Antibody Fv substitutions against the archaeal polymerase subunit Rpo4

The target is Rpo4, a subunit of the archaeal DNA-directed RNA polymerase, and the binder is an antibody Fv with one heavy-chain and one light-chain variable domain. Structures and binding effects alike are computed here; none has been measured. Residues are numbered sequentially along each chain.

Target sequence: MNPQIISEEAVSIYNMSKELKKIKKRDGELNIRTKKLEEYLNSFLNLKQEQAEELEKELVKLDVPRLKEMYIKKIIDLMPSTSDELKLILNAYPITVSKKNLDKIVSVLKKYIPKETN

Starting design: VH: EVQLEQSGAELMKPGASVKISCKATGYTSTVFFIEWIKQRPGHSLEWIGEIFLDDGKTYYNEKVKGKVTFTADASSNTAYMQLSSLTSEDSAVYYCARQEGRMNYWGQGTTLTVSS VL: DIELTQSPATLSVTPGDSVSLSCRASQSVQDVLHWYQQKSHESPRLLIKYASTLASGIPSRFSGSGSGTDFTLSINSVETEDFGVYFCQQSDGDEETFGGGTKLDIK

In silico complex, binder last:
């Protein structure tokens, strides 16, 4: 299976959630059908749209060598909890990330994981 | 922007310990790592290590193992470096620094003089 | 572990000259090599990131090139404010190292 294909699918779900949020902000609320679509999309996402956008900015700020935007989006989609999990995700790409930088990425991700778990 | 303000110069005797602080202001990111760099007079810069302020995770240069301890107070955005068992070779200017995007922020330096 | 060797140790020039400073790594650091300027009694300032990327606010007369083990910092038409010491730094692994520096002096 090609990990890049999975990443592109996750980006599409994120973009759809982003467009629903634009509609909600424009109109003040969603109608019944779009509310049901919003609920459905939220069941696939680990983060709210605003949190995902802020997390992306934070990961860019780390300035990890050769960490492309598409890799960052994949990381956000999967939200690995350990550096070993992150390393496995990145092994699908032509990138090498030092242990220190893997740890920095995971440390940032942990700040966006809800403190209270369901 | 980010500003890094270090504690003042220290004059110490051999065998003592000292703690140098680095306070960050203007910091708005959840990403906050502080690097520490040593510069002896007439010598190059020497990377001592790095600390993540929020969880206290540390990385040390192998050469300073046992000499240096990093700590942090996330509530005040302050990193600390403690040097133990001081010798004249510890006399140097110590910088804290932060990498953020293409910007690099450095503290003003803390001069440590170890004299008998 | 990774050593950075800078040459020359000192370079004396007249303002308006163009110069190149060398940094050689003992093993490949890919492009994860950075350049700093330090003027007397000041903190270092980042000039070049990732071998060739100009840092924010740095004049375009500064440029960097290289990859792997051999890196160059070039200053096109040196100005009086450019005199000082230049350091290379690698951060490709868990530990970071600096070169010994090149002092740029007025002739």
């Amino acid at each position: 299976m090609n990990p890049q294909i999975i990443s592109e699918e996750a980006v599409s779900i994120y973009n759809m959630s982003k467009e629903l949020k634009k509609i909600k902000k424009r109109d003040g609320e969603l109608n019944i059908r779009t509310k049901k679509l919003e609920e459905y999309l939220n069941s696939f996402l680990n983060l709210k749209q605003e949190q995902a956008e802020e997390l992306e900015k934070e990961l860019v700020k780390l300035d990890v060598p050769r960490l492309k935007e598409m890799y960052i989006k994949k990381i956000i989609d999967l939200m690995p909890s350990t550096s070993d999990e992150l390393k496995l995700i990145l092994n699908a790409y032509p990138i090498t990330v030092s242990k220190k930088n893997l740890d920095k990425i995971v440390s940032v991700l942990k700040k966006y994981i809800p403190k209270e778990t369901n | 922007e980010v500003q890094l303000e270090q504690s003042g110069a220290e004059l110490m005797k051999p065998g003592a310990s000292v703690k140098i602080s680095c306070k960050a202001t203007g910091y708005t990111s959840t990403v906050f790592f502080i690097e520490w760099i040593k510069q002896r007079p007439g010598h190059s810069l020497e990377w001592i290590g790095e600390i993540f302020l929020d969880d206290g995770k540390t990385y040390y240069n192998e050469k300073v193992k046992g000499k240096v301890t990093f700590t942090a107070d996330a509530s005040s955005n302050t990193a600390y470096m403690q040097l133990s068992s001081l010798t004249s070779e510890d006399s140097a200017v110590y910088y804290c620094a932060r990498q953020e995007g293409r910007m690099n922020y450095w503290g003003q330096g803390t001069t440590l003089t170890v004299s008998s | 572990d990774i050593e950075l060797t800078q040459s020359p140790a000192t370079l004396s020039v007249t303002p308006g000259d163009s110069v190149s400073l060398s940094c050689r790594a003992s093993q490949s650091v890919q492009d994860v090599l950075h350049w700093y300027q330090q003027k007397s009694h000041e903190s270092p300032r980042l000039l070049i990131k990732y071998a060739s990327t100009l840092a924010s606010g740095i004049p375009s007369r500064f440029s960097g090139s290289g990859s792997g083990t051999d890196f160059t910092l070039s200053i096109n038409s040196v100005e009086t404010e450019d005199f000082g010491v230049y350091f290379c730094q690698q951060s490709d692994g868990d530990e970071e190292t600096f070169g010994g520096g090149t002092k740029l002096d007025i002739k």

The target's surface is rich in lysine: K61, K99, K100, K104 and K111 lie on helices, with D103 among them, while D63, P65 and R66 form a nearby loop. In the starting model, heavy-chain CDR-H1 rests near E58 and V108, and CDR-H2 spans K100 to K111 with E50, F52, D54, D55, K57 and Y59. The light chain covers the loop with Q30, V32, K49 and Y50, and reaches K99 and K100 with D94 and E96.

The first candidate carries heavy-chain S29D. S29, in CDR-H1, makes only slight contact with the target's E58 and K61. The substitution is predicted to be harmless, with binding about level, and the starting design stays the reference. D29 forms a salt bridge with K61, but heavy-chain D55 loses its hydrogen bond to S107, so the new charge pairing may simply be offset by that loss.

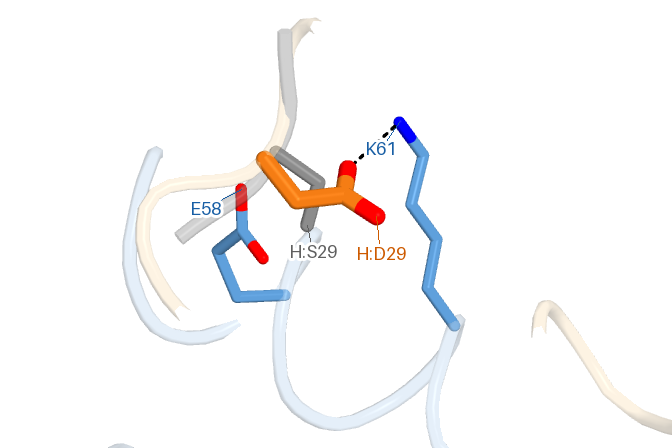
Heavy-chain S29D, with the old side chain in gray, the new one in orange and the target's E58 and K61 in blue. Dashes in these pictures mark polar contacts in a single prediction; the description keeps to bonds found in a majority of the models.

Next comes light-chain D94Q, in CDR-L3. D94 uses its side chain to hydrogen-bond the backbone of the target's K99 and K100, and its own backbone also bonds K100. The candidate underperforms in silico and is set aside. Q94 keeps hydrogen bonds to K100 and packs against it, but no longer reaches K99. Glutamine is also neutral, which probably suits this lysine-rich patch less well than aspartate's negative charge.

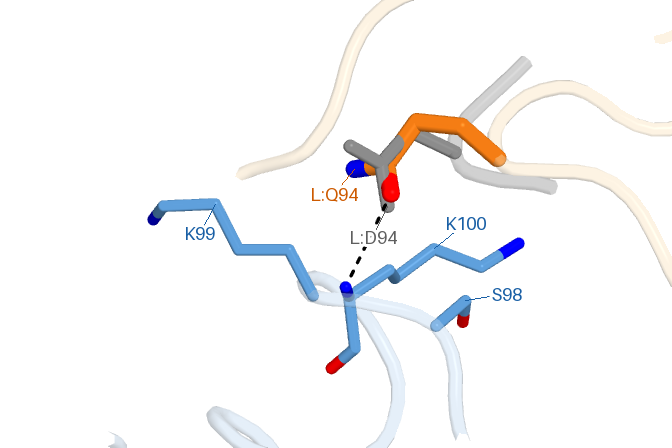
Light-chain D94Q, shown with the target's S98, K99 and K100.

Another candidate pairs heavy-chain Y59Q with light-chain K49H. Y59, in CDR-H2, packs on the target's K100 and D103 and hydrogen-bonds D103; K49, a framework residue, forms a salt bridge with D63. Together the substitutions are predicted to diminish binding severely, and neither is kept. Both new side chains are placed too uncertainly for their contacts to be read. Losing an aromatic ring at one site and a dependable positive charge at the other could each contribute, but the pair cannot be separated.

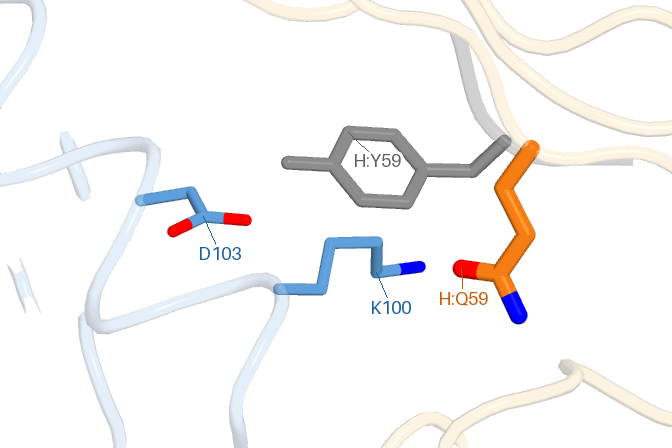
Heavy-chain Y59Q laid onto the earlier design's pose, with the target's K100 and D103.

Heavy-chain D54K is tried alone. D54, in CDR-H2, packs on the target's K111 and forms a salt bridge with it. This candidate is expected to be a weaker binder, so D54 remains. K54 still packs on K111, but the salt bridge is gone, and the likely reason is that two positive charges now face each other.

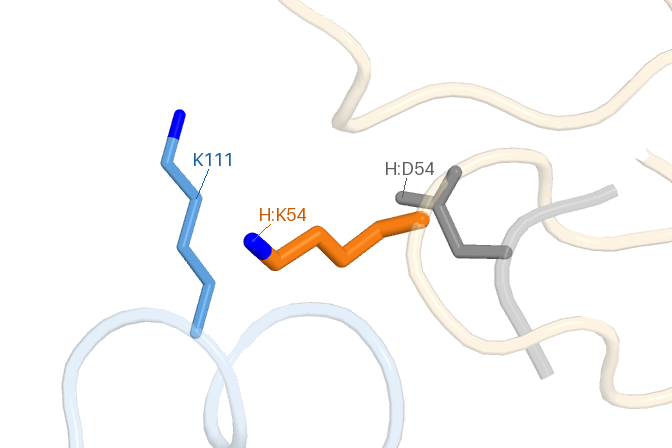
Heavy-chain D54K, shown with the target's K111.

Heavy-chain K57I also falls in CDR-H2, where K57 packs on the target's D103 and forms a salt bridge with it. The substitution is predicted to boost binding, and I57 is carried forward. That is instructive, because I57 makes only light contact with D103. Heavy-chain F32 now packs on V108 and K111, although V31 gives up its contact with V108. One plausible reading is that removing a positive charge from a neighborhood crowded with lysines is worth more than the single salt bridge.

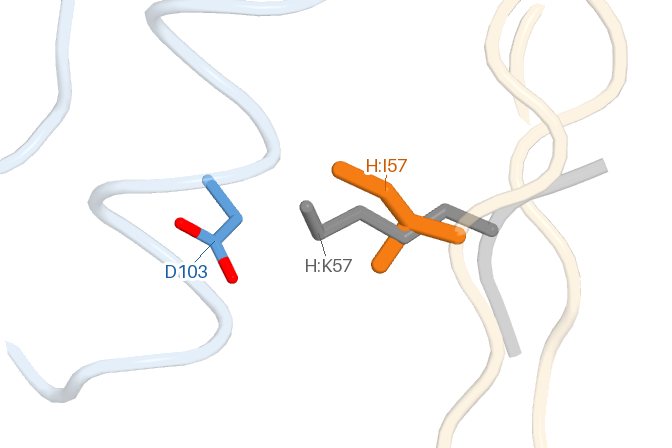
Heavy-chain K57I, shown with the target's D103.

On the best design so far, now with I57, light-chain Q30Y is tested. Q30, in CDR-L1, hydrogen-bonds the target's R66. The candidate is expected to be a much weaker binder, and Q30 stays. Y30 packs on R66 without that hydrogen bond. Elsewhere, light-chain K49 loses its salt bridge with D63, and heavy-chain F32 and F52 lose packing on K111 and K104, while light-chain D94 gains a hydrogen bond to S98. The bulkier tyrosine may fit poorly here and unsettle its surroundings.

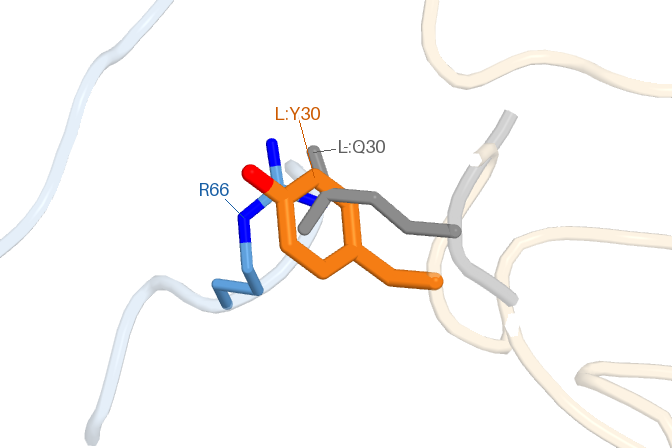
Light-chain Q30Y, shown with the target's R66.

The following candidate joins heavy-chain F32L to light-chain D92E. F32, in CDR-H1, packs on the target's E58, V108 and K111; D92, in CDR-L3, forms a salt bridge with R66. The pair outperforms the best design so far in silico, and both substitutions are kept. L32 has no steady target contact, yet its neighbors take up the space: V31 packs on V108 and K111, and the backbone of T30 hydrogen-bonds E58. E92 preserves the salt bridge with R66. The smaller leucine may let the rest of the loop settle closer, though the credit cannot be divided between the two.

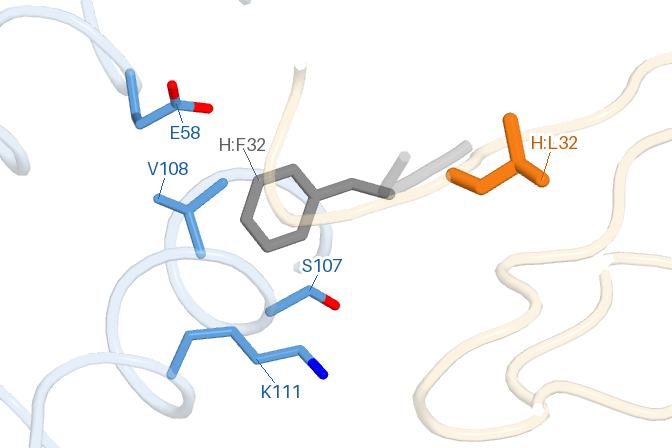
Heavy-chain F32L, shown with the target's E58, S107, V108 and K111.

Heavy-chain L53V and light-chain S91T arrive together, in CDR-H2 and CDR-L3. Neither L53 nor S91 has a steady contact with the target. The combination is expected to enhance affinity, and both substitutions join the best design so far. V53 and T91 make no steady contact either. Heavy-chain T30 gains packing on K111 and light-chain Y50 gains a hydrogen bond to D63, but nothing in these contacts shows how the two substitutions would produce the effect.

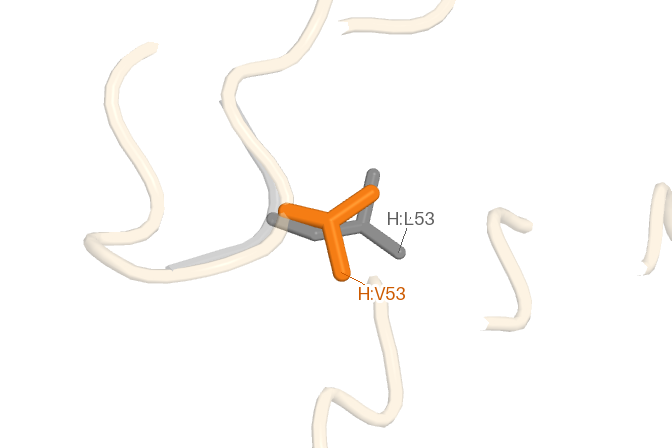
Heavy-chain L53V, with no target residue close enough to be drawn.

Position 54 returns with heavy-chain D54L, accompanied by light-chain E92R. D54 still packs on and salt-bridges the target's K111, and E92 salt-bridges R66. A large drop in affinity is predicted, and both original residues remain. L54 packs on K111 without the charge pairing, and R92 only grazes S98. Several CDR-H1 hydrogen bonds to E58 and K61 also vanish. Two salt bridges are removed at once, and R92 brings a positive charge toward a positive region, which probably explains much of the loss.

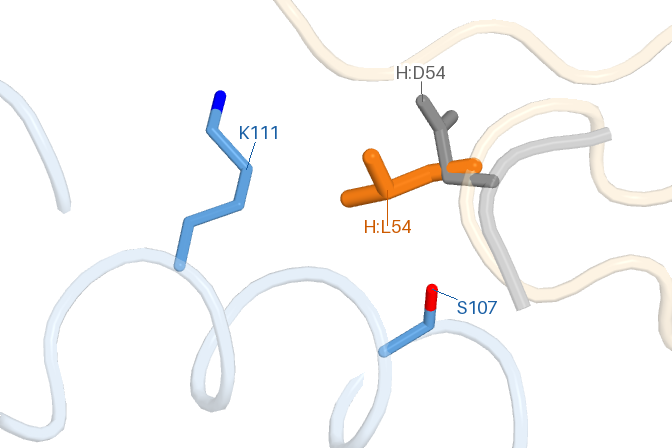
Heavy-chain D54L, shown with the target's S107 and K111.

Heavy-chain F33I is combined with I57K, which restores the starting residue at position 57. F33, in CDR-H1, packs on the target's L62, K104 and S107, while I57 lightly touches D103 and S107. The candidate is predicted to be a weaker binder and is not adopted. I33 retains only the packing on K104. K57 regains its salt bridge with D103 but sits near K99, a like charge. Lost aromatic surface and renewed repulsion are both reasonable suspects.

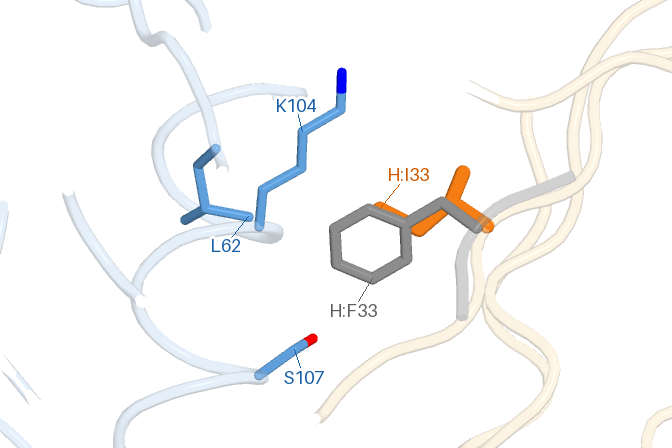
Heavy-chain F33I, shown with the target's L62, K104 and S107.

Heavy-chain E50Y is paired with light-chain Y50F. The heavy-chain E50, in CDR-H2, forms salt bridges with the target's K100 and K104; the light-chain Y50, in CDR-L2, hydrogen-bonds D63 and packs on D63 and P65. This pair is predicted to be harmful, so neither is kept. Heavy-chain Y50 packs on K100 and D103 and hydrogen-bonds both, and heavy-chain E35 picks up a salt bridge with K100. Light-chain F50 keeps the packing but cannot hydrogen-bond D63. The lost charge and lost hydroxyl likely outweigh the gains, in unknown proportion.

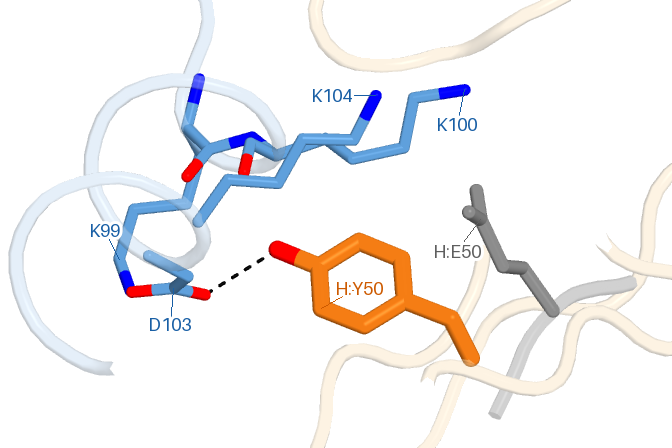
Heavy-chain E50Y, shown with the target's K99, K100, D103 and K104.

Heavy-chain F33V, again with I57K, starts from the same contacts: F33 on the target's L62, K104 and S107, and I57 lightly against D103 and S107. Binding is predicted to fall sharply, and the best design so far is unchanged. V33 barely meets K104, and K57 packs on D103 without a salt bridge. With K57 common to both pairs, valine at position 33 looks worse than isoleucine, consistent with a need for size there.

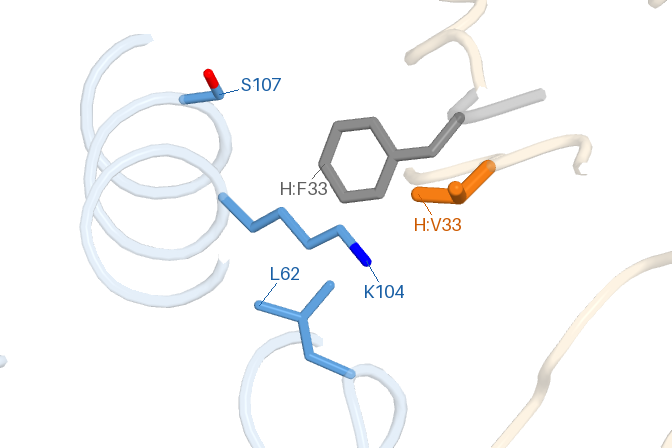
Heavy-chain F33V, shown with the target's L62, K104 and S107.

Heavy-chain F52D is a single substitution in CDR-H2, where F52 packs on the target's K100, D103 and K104. It is expected to reduce affinity, and F52 is retained. D52 hydrogen-bonds S107 instead, while F33 loses its packing on S107 and light-chain D94 its hydrogen bond to K99. A small charged group probably cannot replace the broad surface of the ring.

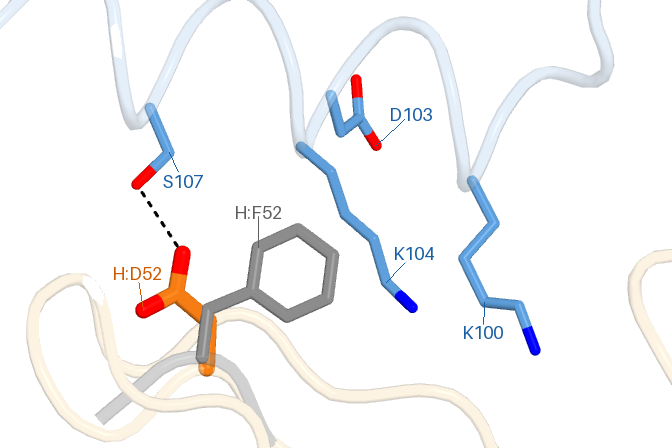
Heavy-chain F52D, shown with the target's K100, D103, K104 and S107.

Heavy-chain D54Y comes with light-chain D31E. D54 packs on and salt-bridges the target's K111; D31, in CDR-L1, lies only loosely against R66. The candidate underperforms in silico, and neither substitution is kept. Y54 packs on K111 but forfeits the salt bridge, whereas E31 gains one with R66. That gain evidently does not rescue the pair, and the missing negative charge at position 54 is the likelier cause.

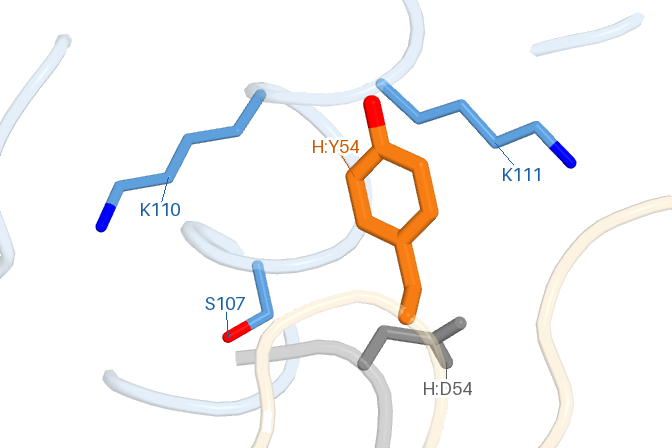
Heavy-chain D54Y, shown with the target's S107, K110 and K111.

Heavy-chain T30P concerns CDR-H1, where T30 packs on the target's E58 and K111 and its backbone hydrogen-bonds E58. Predicted affinity stays about level, and T30 is left in place. P30 loses the backbone hydrogen bond but packs on E58, K111 and Y112. Heavy-chain E100 gains a salt bridge with K61 as light-chain Y50 loses a hydrogen bond to D63, so gains and losses may roughly cancel.

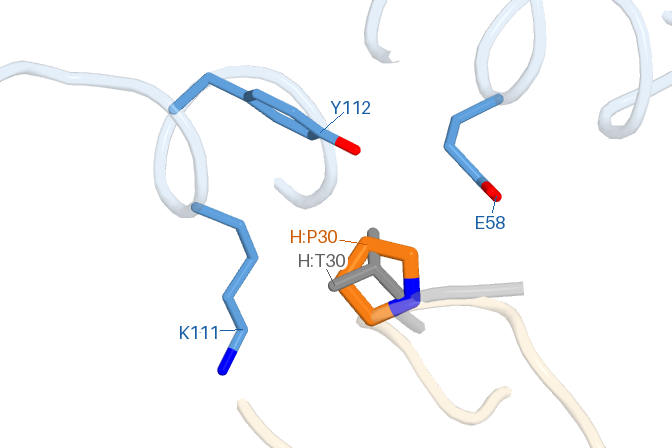
Heavy-chain T30P, shown with the target's E58, K111 and Y112.

The overall best design is therefore the one carrying heavy-chain K57I, F32L and L53V with light-chain D92E and S91T. It is predicted to bind far better than the starting design.

Final design: VH: EVQLEQSGAELMKPGASVKISCKATGYTSTVLFIEWIKQRPGHSLEWIGEIFVDDGITYYNEKVKGKVTFTADASSNTAYMQLSSLTSEDSAVYYCARQEGRMNYWGQGTTLTVSS VL: DIELTQSPATLSVTPGDSVSLSCRASQSVQDVLHWYQQKSHESPRLLIKYASTLASGIPSRFSGSGSGTDFTLSINSVETEDFGVYFCQQTEGDEETFGGGTKLDIK

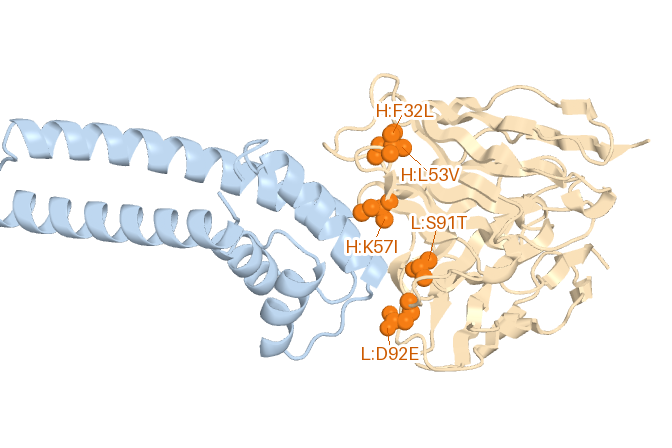
The whole final complex, with the target pale blue, the binder pale orange and the side chains that differ from the start as orange spheres.

Taken together, the predictions favor a binder that sets negative charge against this target's lysines and aromatic surface between them. Heavy-chain D54 is the clearest case: lysine alone there is unfavorable, and leucine and tyrosine fare no better in their pairs. Light-chain D94 is preferred to glutamine, and heavy-chain E50 probably matters for the same reason, though it was tested only in a pair. Heavy-chain F52 should stay large and aromatic; F33 probably should too, with the caution that its replacements always came with K57. Position 57 favors isoleucine over lysine, a warning that one salt bridge to D103 may not justify a positive charge among lysines. On the light chain, Q30 should not become tyrosine, and an acid at position 92 suits R66. Y50 and K49, which meet D63, are best left alone, as is heavy-chain Y59, although their separate contributions are unresolved. Heavy-chain positions 29 and 30 appear tolerant. Above all, the predictions advise against adding positive charge opposite the lysines or trimming the aromatic residues that pack among them.